Notes on a minibinder for coronafacic acid synthetase, one substitution at a time

The target is coronafacic acid synthetase from Actinomycetes, and the sequence used here may be just one domain of it. The site is mostly greasy. It includes a helix running through Val73, Met76 and Val79, a second around Leu91 and Phe93, a strand from Ser115 to Leu118, and connecting loops, one of which carries the charged Arg87.

Target sequence: MITALPDDLTILGEGRVERAEPARRQRIPSMYADPVAWLVLEAIDQALADCMDTVRQAADDVAVILVSTHATVDTMADVARATETGRLSPLRFAGASPGGAASLACIVHSLRGPSLLLTTEPGTGWPTALTVARCWLRTAAASQVLLSAHTADAQQGHQVRTALLTHEEQR

The binder is an 81-residue minibinder, and its starting version has no confidently predicted placement on the target.

Starting binder: MKTKKVKLTLEEQTKDGSKVLAEFEVDEDDDDDYVNGIFRDPDGFVTLISIPKELFELYKNALRKISNPDSKYIFKFEVIE

Folding the sequences together gives this model.
Amino acid sequence: MITALPDDLTILGEGRVERAEPARRQRIPSMYADPVAWLVLEAIDQALADCMDTVRQAADDVAVILVSTHATVDTMADVARATETGRLSPLRFAGASPGGAASLACIVHSLRGPSLLLTTEPGTGWPTALTVARCWLRTAAASQVLLSAHTADAQQGHQVRTALLTHEEQR
Amino acid sequence: MKTKKVKLTLEEQTKDGSKVLAEFEVDEDDDDDYVNGIFRDPDGFVTLISIPKELFELYKNALRKISNPDSKYIFKFEVIE
């Protein structure tokens, strides 16, 4: 639940994506990323909409945290099936990597801060993710944190919520 | 309770040697349902990961199937202690 922030955090931007069907693969040849990674990127783009140039100027200090139960599981399953047919690309293994769901946004926006993937239910993992975000901001490991949560179920489809967080402005 | 650190690497053989395509360095604990560690992609981005052991085993098995005598891809598994 994003509404229970510590006093020392400010939300600079938010994004929300809802998609009944999984995101389709993009046509960028080197970007064989899991559909969840593309949805997370879309939500991040929304959170950055009014501050994209400022974030890119501070890209070395922007971190990403993703909490997602499923992460890249669909692409992992596809890779396992493709191994049986012999039609396997090494780029698909990179895209099936568990960390890829968080790292796609880092690649696209050249974000060089720390990144974290927690593969747990967002309700369970959110307190931990928030604690890490607060720690990274307090220790100056990052100046801003993109904090994303992804859920999926068979009836409602996919949802991603993203918040761009920073220290309280008075500091 | 015993924890071991494991390194998994997927490499591509090239004329200039091996190129690392993916690297995991994770802590495995027999009593934990999660695997924790780091992932390094070929572009150099490092991500801290915490993933269910069942999911990690699926991925590890897929990596193992790529590595064979006729493939330019080598899967390496090392226990680091």

Nothing here was measured in a lab: the structures are computed, and each effect is called from how a structure prediction model scores the interface. Each mutant is compared with the current lead, meaning the best design so far.

1. The first mutant carries tyrosine 59 to phenylalanine, on the binder's first helix. Scoring of this substitution against the target places it about level with the starting design, by prediction. Neither version has a trustworthy pose, so there are no contacts at residue 59 to compare and nothing to explain the result. The starting design stays the current lead.

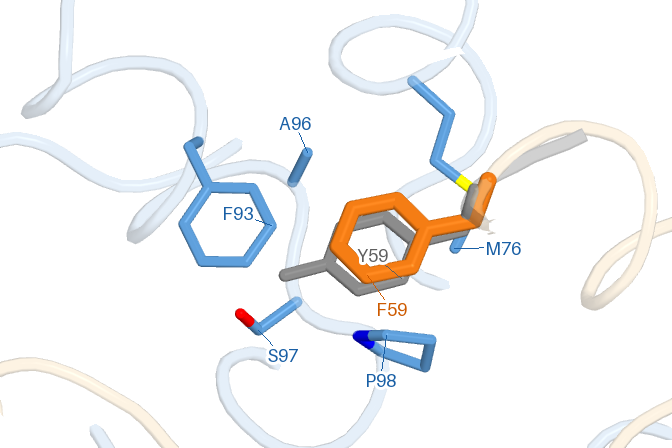
Close-up of tyrosine 59 to phenylalanine, old side chain in gray, new one in orange, and the target's Met76, Phe93, Ala96, Ser97 and Pro98 in blue. Each close-up shows one of several predicted models, with close polar atoms joined by dashes; a bond that most other predictions lack is treated as absent in the text.

2. The next mutant carries phenylalanine 45 to arginine, on the binder's fifth strand. With it, the binder is predicted to form a stronger interaction with the target than the current lead does. Phe45 had no reliable placement. Arg45 packs against the target's Cys106, and its side chain hydrogen-bonds to the backbone of the target's Leu111 and Gly113. A long, polar side chain can make bonds that phenylalanine cannot, which may be part of the gain. This mutant becomes the lead.

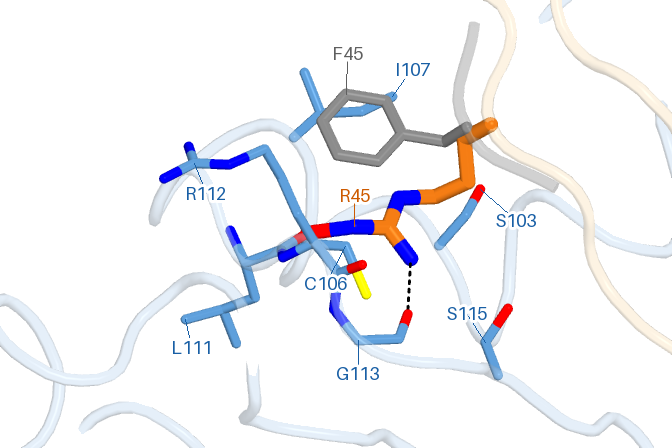
Close-up of phenylalanine 45 to arginine, with the target's Ser103, Cys106, Ile107, Leu111, Arg112, Gly113 and Ser115.

3. This mutant carries leucine 55 to tyrosine, on the first helix. The variant is predicted to associate with the target about as readily as the current lead. Leu55 packs on the target's Val73 and Met76. Tyr55 keeps both contacts and adds side-chain hydrogen bonds to Thr72, to its side chain and its backbone. Those extra bonds bring no visible benefit, and the contacts don't say why. The lead is unchanged.

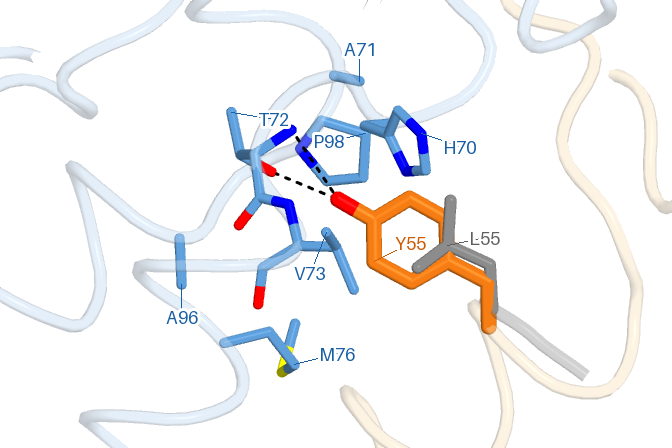
Close-up of leucine 55 to tyrosine, with the target's His70, Ala71, Thr72, Val73, Met76, Ala96 and Pro98.

4. Here three substitutions arrive together: alanine 22 to leucine on strand two, proline 52 to serine on strand five, and lysine 72 to aspartate in a loop. Scoring of the trio against the target places it above the current lead, again as a prediction. Residue 22 goes from packing on the target's Phe93 to only grazing it. Ser52 makes a backbone hydrogen bond to Thr119, where Pro52 made slight contact; proline has no backbone NH to donate, so serine at least opens that option. Residue 72 has no lasting contact before or after. The whole pose also shifts: the binder's Tyr34 now reaches Thr120, while Arg45 lets go of Cys106 and Leu111. No single substitution can be credited. The triple mutant becomes the lead.

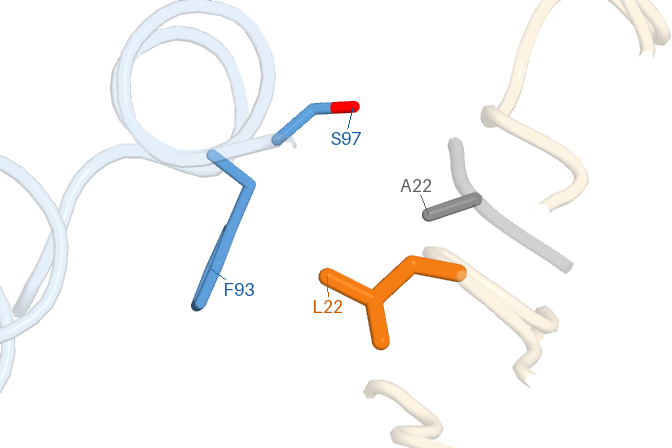
Close-up of alanine 22 to leucine, with the target's Phe93 and Ser97.

5. This mutant carries aspartate 43 to phenylalanine, in the loop before strand five. With it, the binder is predicted to form a stronger interaction than the current lead does. Asp43 had no stable partner, whereas Phe43 packs on the target's Pro90, Leu91 and Ala94. A greasy ring plausibly suits that greasy patch better than a charge. Elsewhere, the binder's Glu12 gains a salt bridge with the target's Arg87, while Leu63, Ile66 and Tyr73 each give up a contact. This mutant is the new lead.

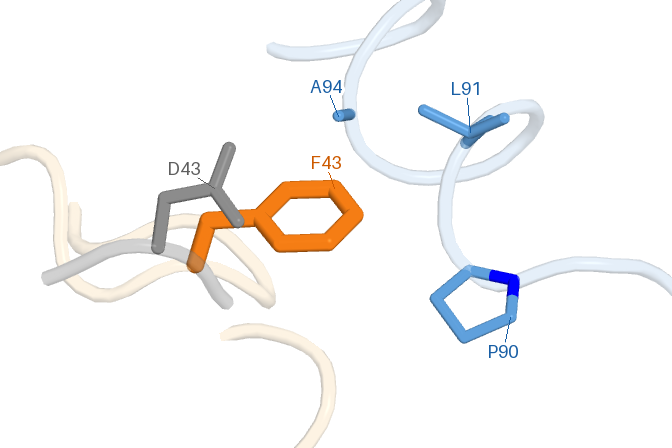
Close-up of aspartate 43 to phenylalanine, with the target's Pro90, Leu91 and Ala94.

6. This mutant carries alanine 62 to glycine, on the first helix. The variant is predicted to associate with the target less readily than the current lead. Ala62 packs on the target's Met76; Gly62 only brushes Met76 and Ala80. Having no side chain to offer the greasy surface is a likely part of the loss. The binder's Glu12 and Gln13 also lose their bonds to Arg87. The lead stays.

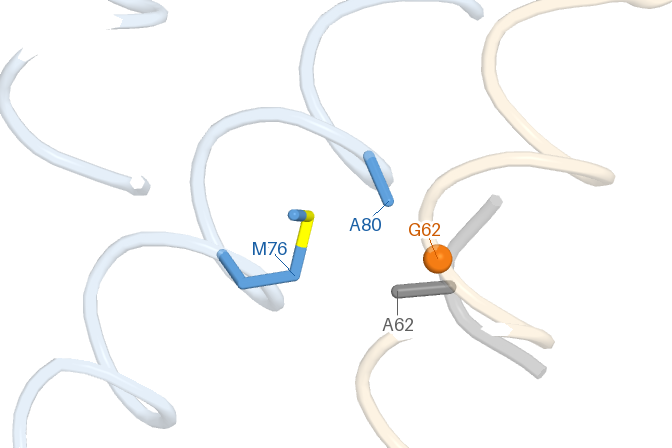
Close-up of alanine 62 to glycine, with the target's Met76 and Ala80.

7. This mutant carries tyrosine 59 to arginine. Scoring of it against the target places it far below the current lead, by prediction. In the lead, Tyr59 packs on the target's Thr72, Val73, Met76 and Pro98, and its side chain hydrogen-bonds to Thr72 and to the backbone of Thr72 and Val73. With Arg59 the confident pose disappears. Probably a charged, non-aromatic chain can't replace tyrosine's mix of greasy ring and hydroxyl. The lead stays.

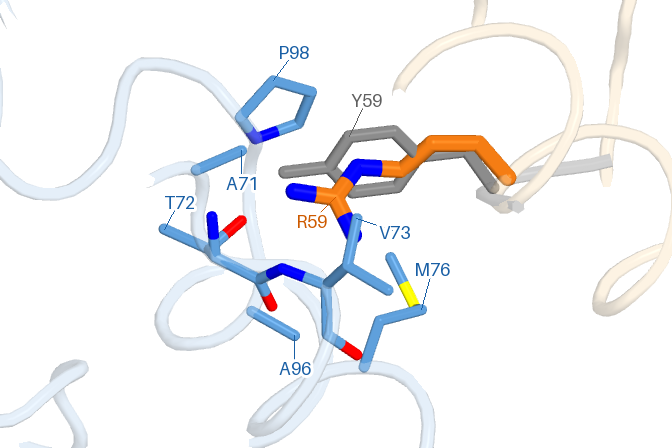
Close-up of tyrosine 59 to arginine, the variant laid onto the earlier design's pose, with the target's Ala71, Thr72, Val73, Met76, Ala96 and Pro98.

8. This mutant carries leucine 63 to tryptophan, also on the first helix. With it, the binder is predicted to form a weaker interaction than the current lead does. Leu63 makes only light contact with the target's Met76, while Trp63 packs on Phe93. That looks like a local gain, but the pose moves, and the binder's Leu10 loses Phe93 while Glu12 and Gln13 lose Arg87. Tryptophan's bulk may be what forces the shift. The lead stays.

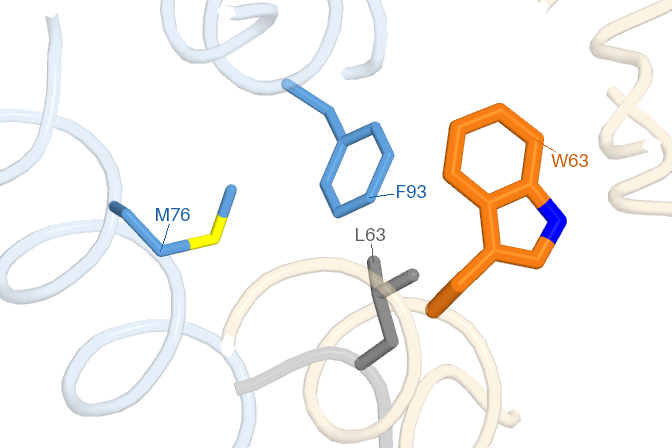
Close-up of leucine 63 to tryptophan, with the target's Met76 and Phe93.

9. This mutant carries phenylalanine 24 to leucine, on strand two. The variant is predicted to associate with the target less readily than the current lead. Phe24 packs on the target's Pro98, and Leu24 has no steady contact at all. Leucine is smaller and lacks the flat ring, which may be why it misses the proline. The pose shifts too, and the bonds to Arg87 go. The lead stays.

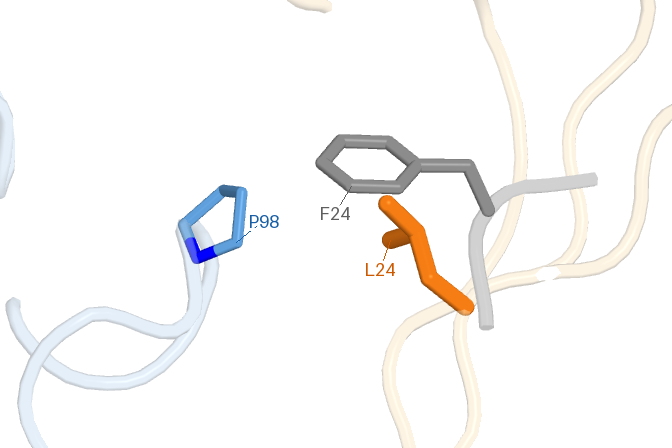
Close-up of phenylalanine 24 to leucine, with the target's Pro98.

10. This mutant carries alanine 62 to methionine. Scoring of it against the target places it far below the current lead, by prediction. Yet Met62 touches more than Ala62 did, packing on the target's Val79, Phe93 and Ala96 as well as Met76. Across the interface, the binder's Glu12 and Gln13 lose Arg87, and Leu21 loses Pro90. Those losses accompany the drop, but the contacts don't fully account for its size. The lead stays.

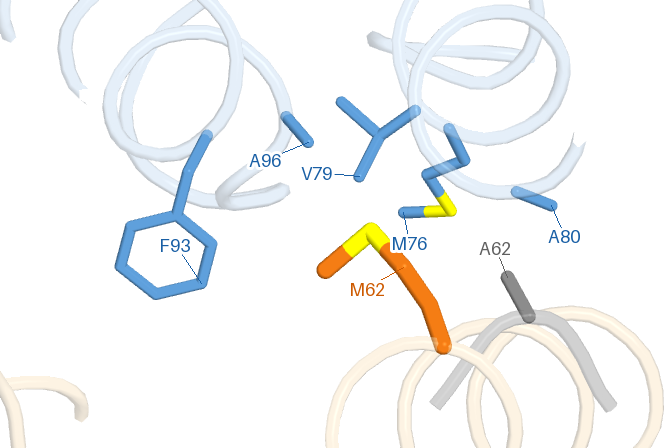
Close-up of alanine 62 to methionine, with the target's Met76, Val79, Ala80, Phe93 and Ala96.

11. This mutant carries leucine 21 to alanine, on strand two. With it, the binder is predicted to form a weaker interaction than the current lead does. Leu21 packs on the target's Pro90 and Phe93, while Ala21 just reaches Phe93. The shorter side chain probably leaves greasy surface uncovered. The binder's Pro42 and Phe43 come off Pro90 as well. The lead stays.

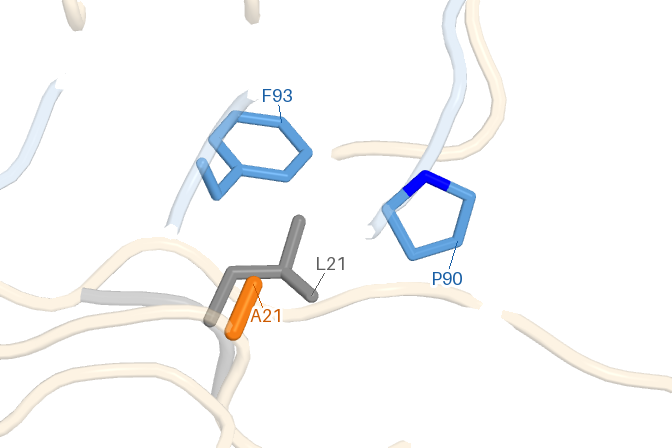
Close-up of leucine 21 to alanine, with the target's Pro90 and Phe93.

12. This mutant carries arginine 45 to valine. The variant is predicted to associate with the target far less readily than the current lead. Arg45 now packs on the target's Ile107; Val45 packs there and on Ser103, so the position itself loses no contact. The losses are elsewhere, with Glu12 and Gln13 leaving Arg87 and Pro42 leaving Pro90. Valine's small size could be a factor, but the contacts don't settle it. The lead stays.

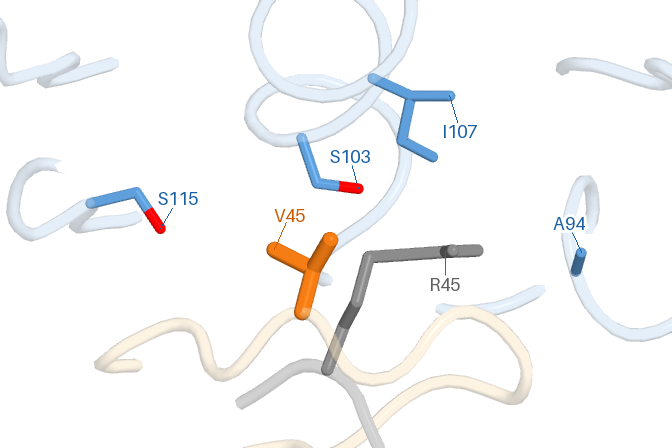
Close-up of arginine 45 to valine, with the target's Ala94, Ser103, Ile107 and Ser115.

13. This mutant carries arginine 45 to phenylalanine, which restores the starting residue in a much-changed binder. Scoring of it against the target places it about level with the current lead, by prediction. Phe45 trades Ile107 for packing on the target's Ser103, Cys106 and Ser115. Size may matter more than charge here, since both large side chains are tolerated. The lead stays.

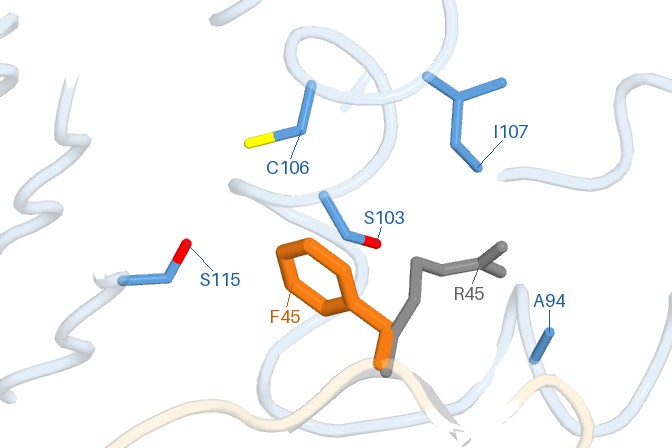
Close-up of arginine 45 to phenylalanine, with the target's Ala94, Ser103, Cys106, Ile107 and Ser115.

14. This mutant carries leucine 21 to tyrosine. With it, the binder is predicted to form a much weaker interaction than the current lead does. Tyr21 still packs on the target's Pro90 but loses Phe93, and the bonds from Glu12 and Gln13 to Arg87 vanish. Tyrosine is probably too large or too polar for a spot that leucine fills. The lead stays.

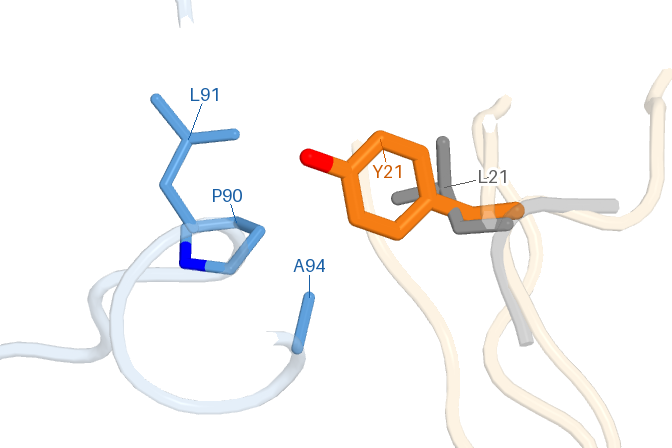
Close-up of leucine 21 to tyrosine, the old binder laid onto the new pose, with the target's Pro90, Leu91 and Ala94.

15. This mutant carries alanine 62 to leucine. The variant is predicted to associate with the target more readily than the current lead. Leu62 packs on the target's Val73 and Ala77 in addition to Met76, and the neighboring Leu63 now packs on Met76 too. Extra greasy surface probably helps, although methionine shows that size alone is no guarantee. This mutant becomes the lead.

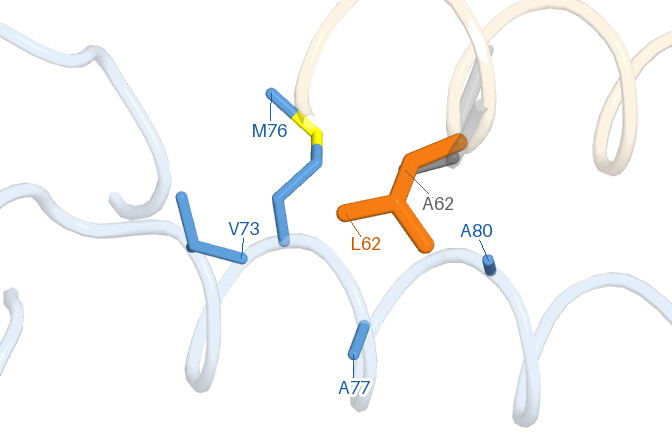
Close-up of alanine 62 to leucine, with the target's Val73, Met76, Ala77 and Ala80.

16. This mutant carries tyrosine 59 to phenylalanine, now in a binder with a confident pose. Scoring of it against the target places it below the current lead, by prediction. Phe59 still packs on the target's Met76 and Pro98, but the hydrogen bonds to Thr72 are gone, as phenylalanine has no hydroxyl to make them. Glu12 and Gln13 lose Arg87 as well. The lead stays.

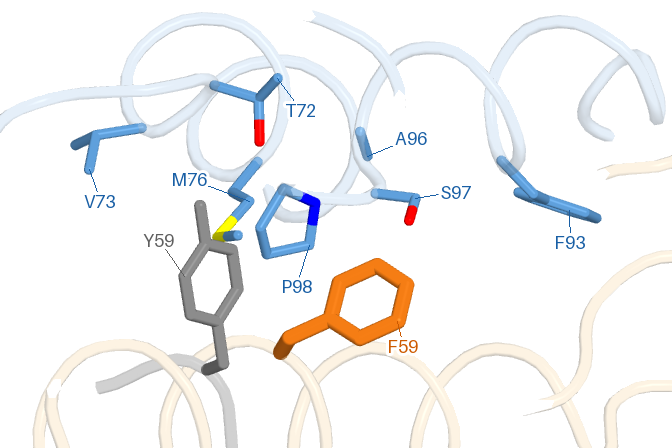
Close-up of tyrosine 59 to phenylalanine, with the target's Thr72, Val73, Met76, Phe93, Ala96, Ser97 and Pro98.

The best design overall is therefore the alanine 62 to leucine mutant, which also carries Leu22, Phe43, Arg45, Ser52 and Asp72. It is predicted to be far better than the start, with a confident pose.

Final binder: MKTKKVKLTLEEQTKDGSKVLLEFEVDEDDDDDYVNGIFRDPFGRVTLISISKELFELYKNLLRKISNPDSDYIFKFEVIE

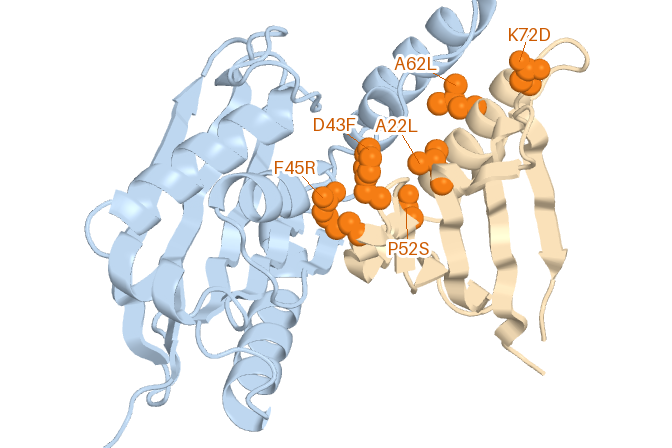
The whole final complex, target in pale blue and binder in pale orange, with the side chains that differ from the start as orange spheres.

So what does this target want from a binder? The predictions favor a greasy face with a few well-placed polar groups. On the helix, position 59 wants tyrosine, for both its ring and its hydroxyl. Position 62 wants leucine: glycine and alanine do less, and methionine fails badly despite its contacts. Leucine beats tryptophan at 63, while 55 accepts leucine or tyrosine, at least in the early background. Facing the target's Pro90 and Phe93, position 21 wants leucine, not alanine or tyrosine. Phenylalanine is favored at 24, against Pro98, and at 43, in place of a charge. Position 45 takes arginine or phenylalanine in the later binder, but not valine.

In the final model, Leu48 and Ser50 pair backbone to backbone with the target's strand around Ser115 and Leu117, so that edge is worth keeping free. Glu12 and Asp72 both form salt bridges with Arg87, which argues for acidic groups there, though Glu12 was never varied and Asp72 arrived alongside Leu22 and Ser52, so its own share is unknown. Avoid substitutions that add contact in one place while shifting the whole pose, because the bonds to Arg87 are often among the first things lost.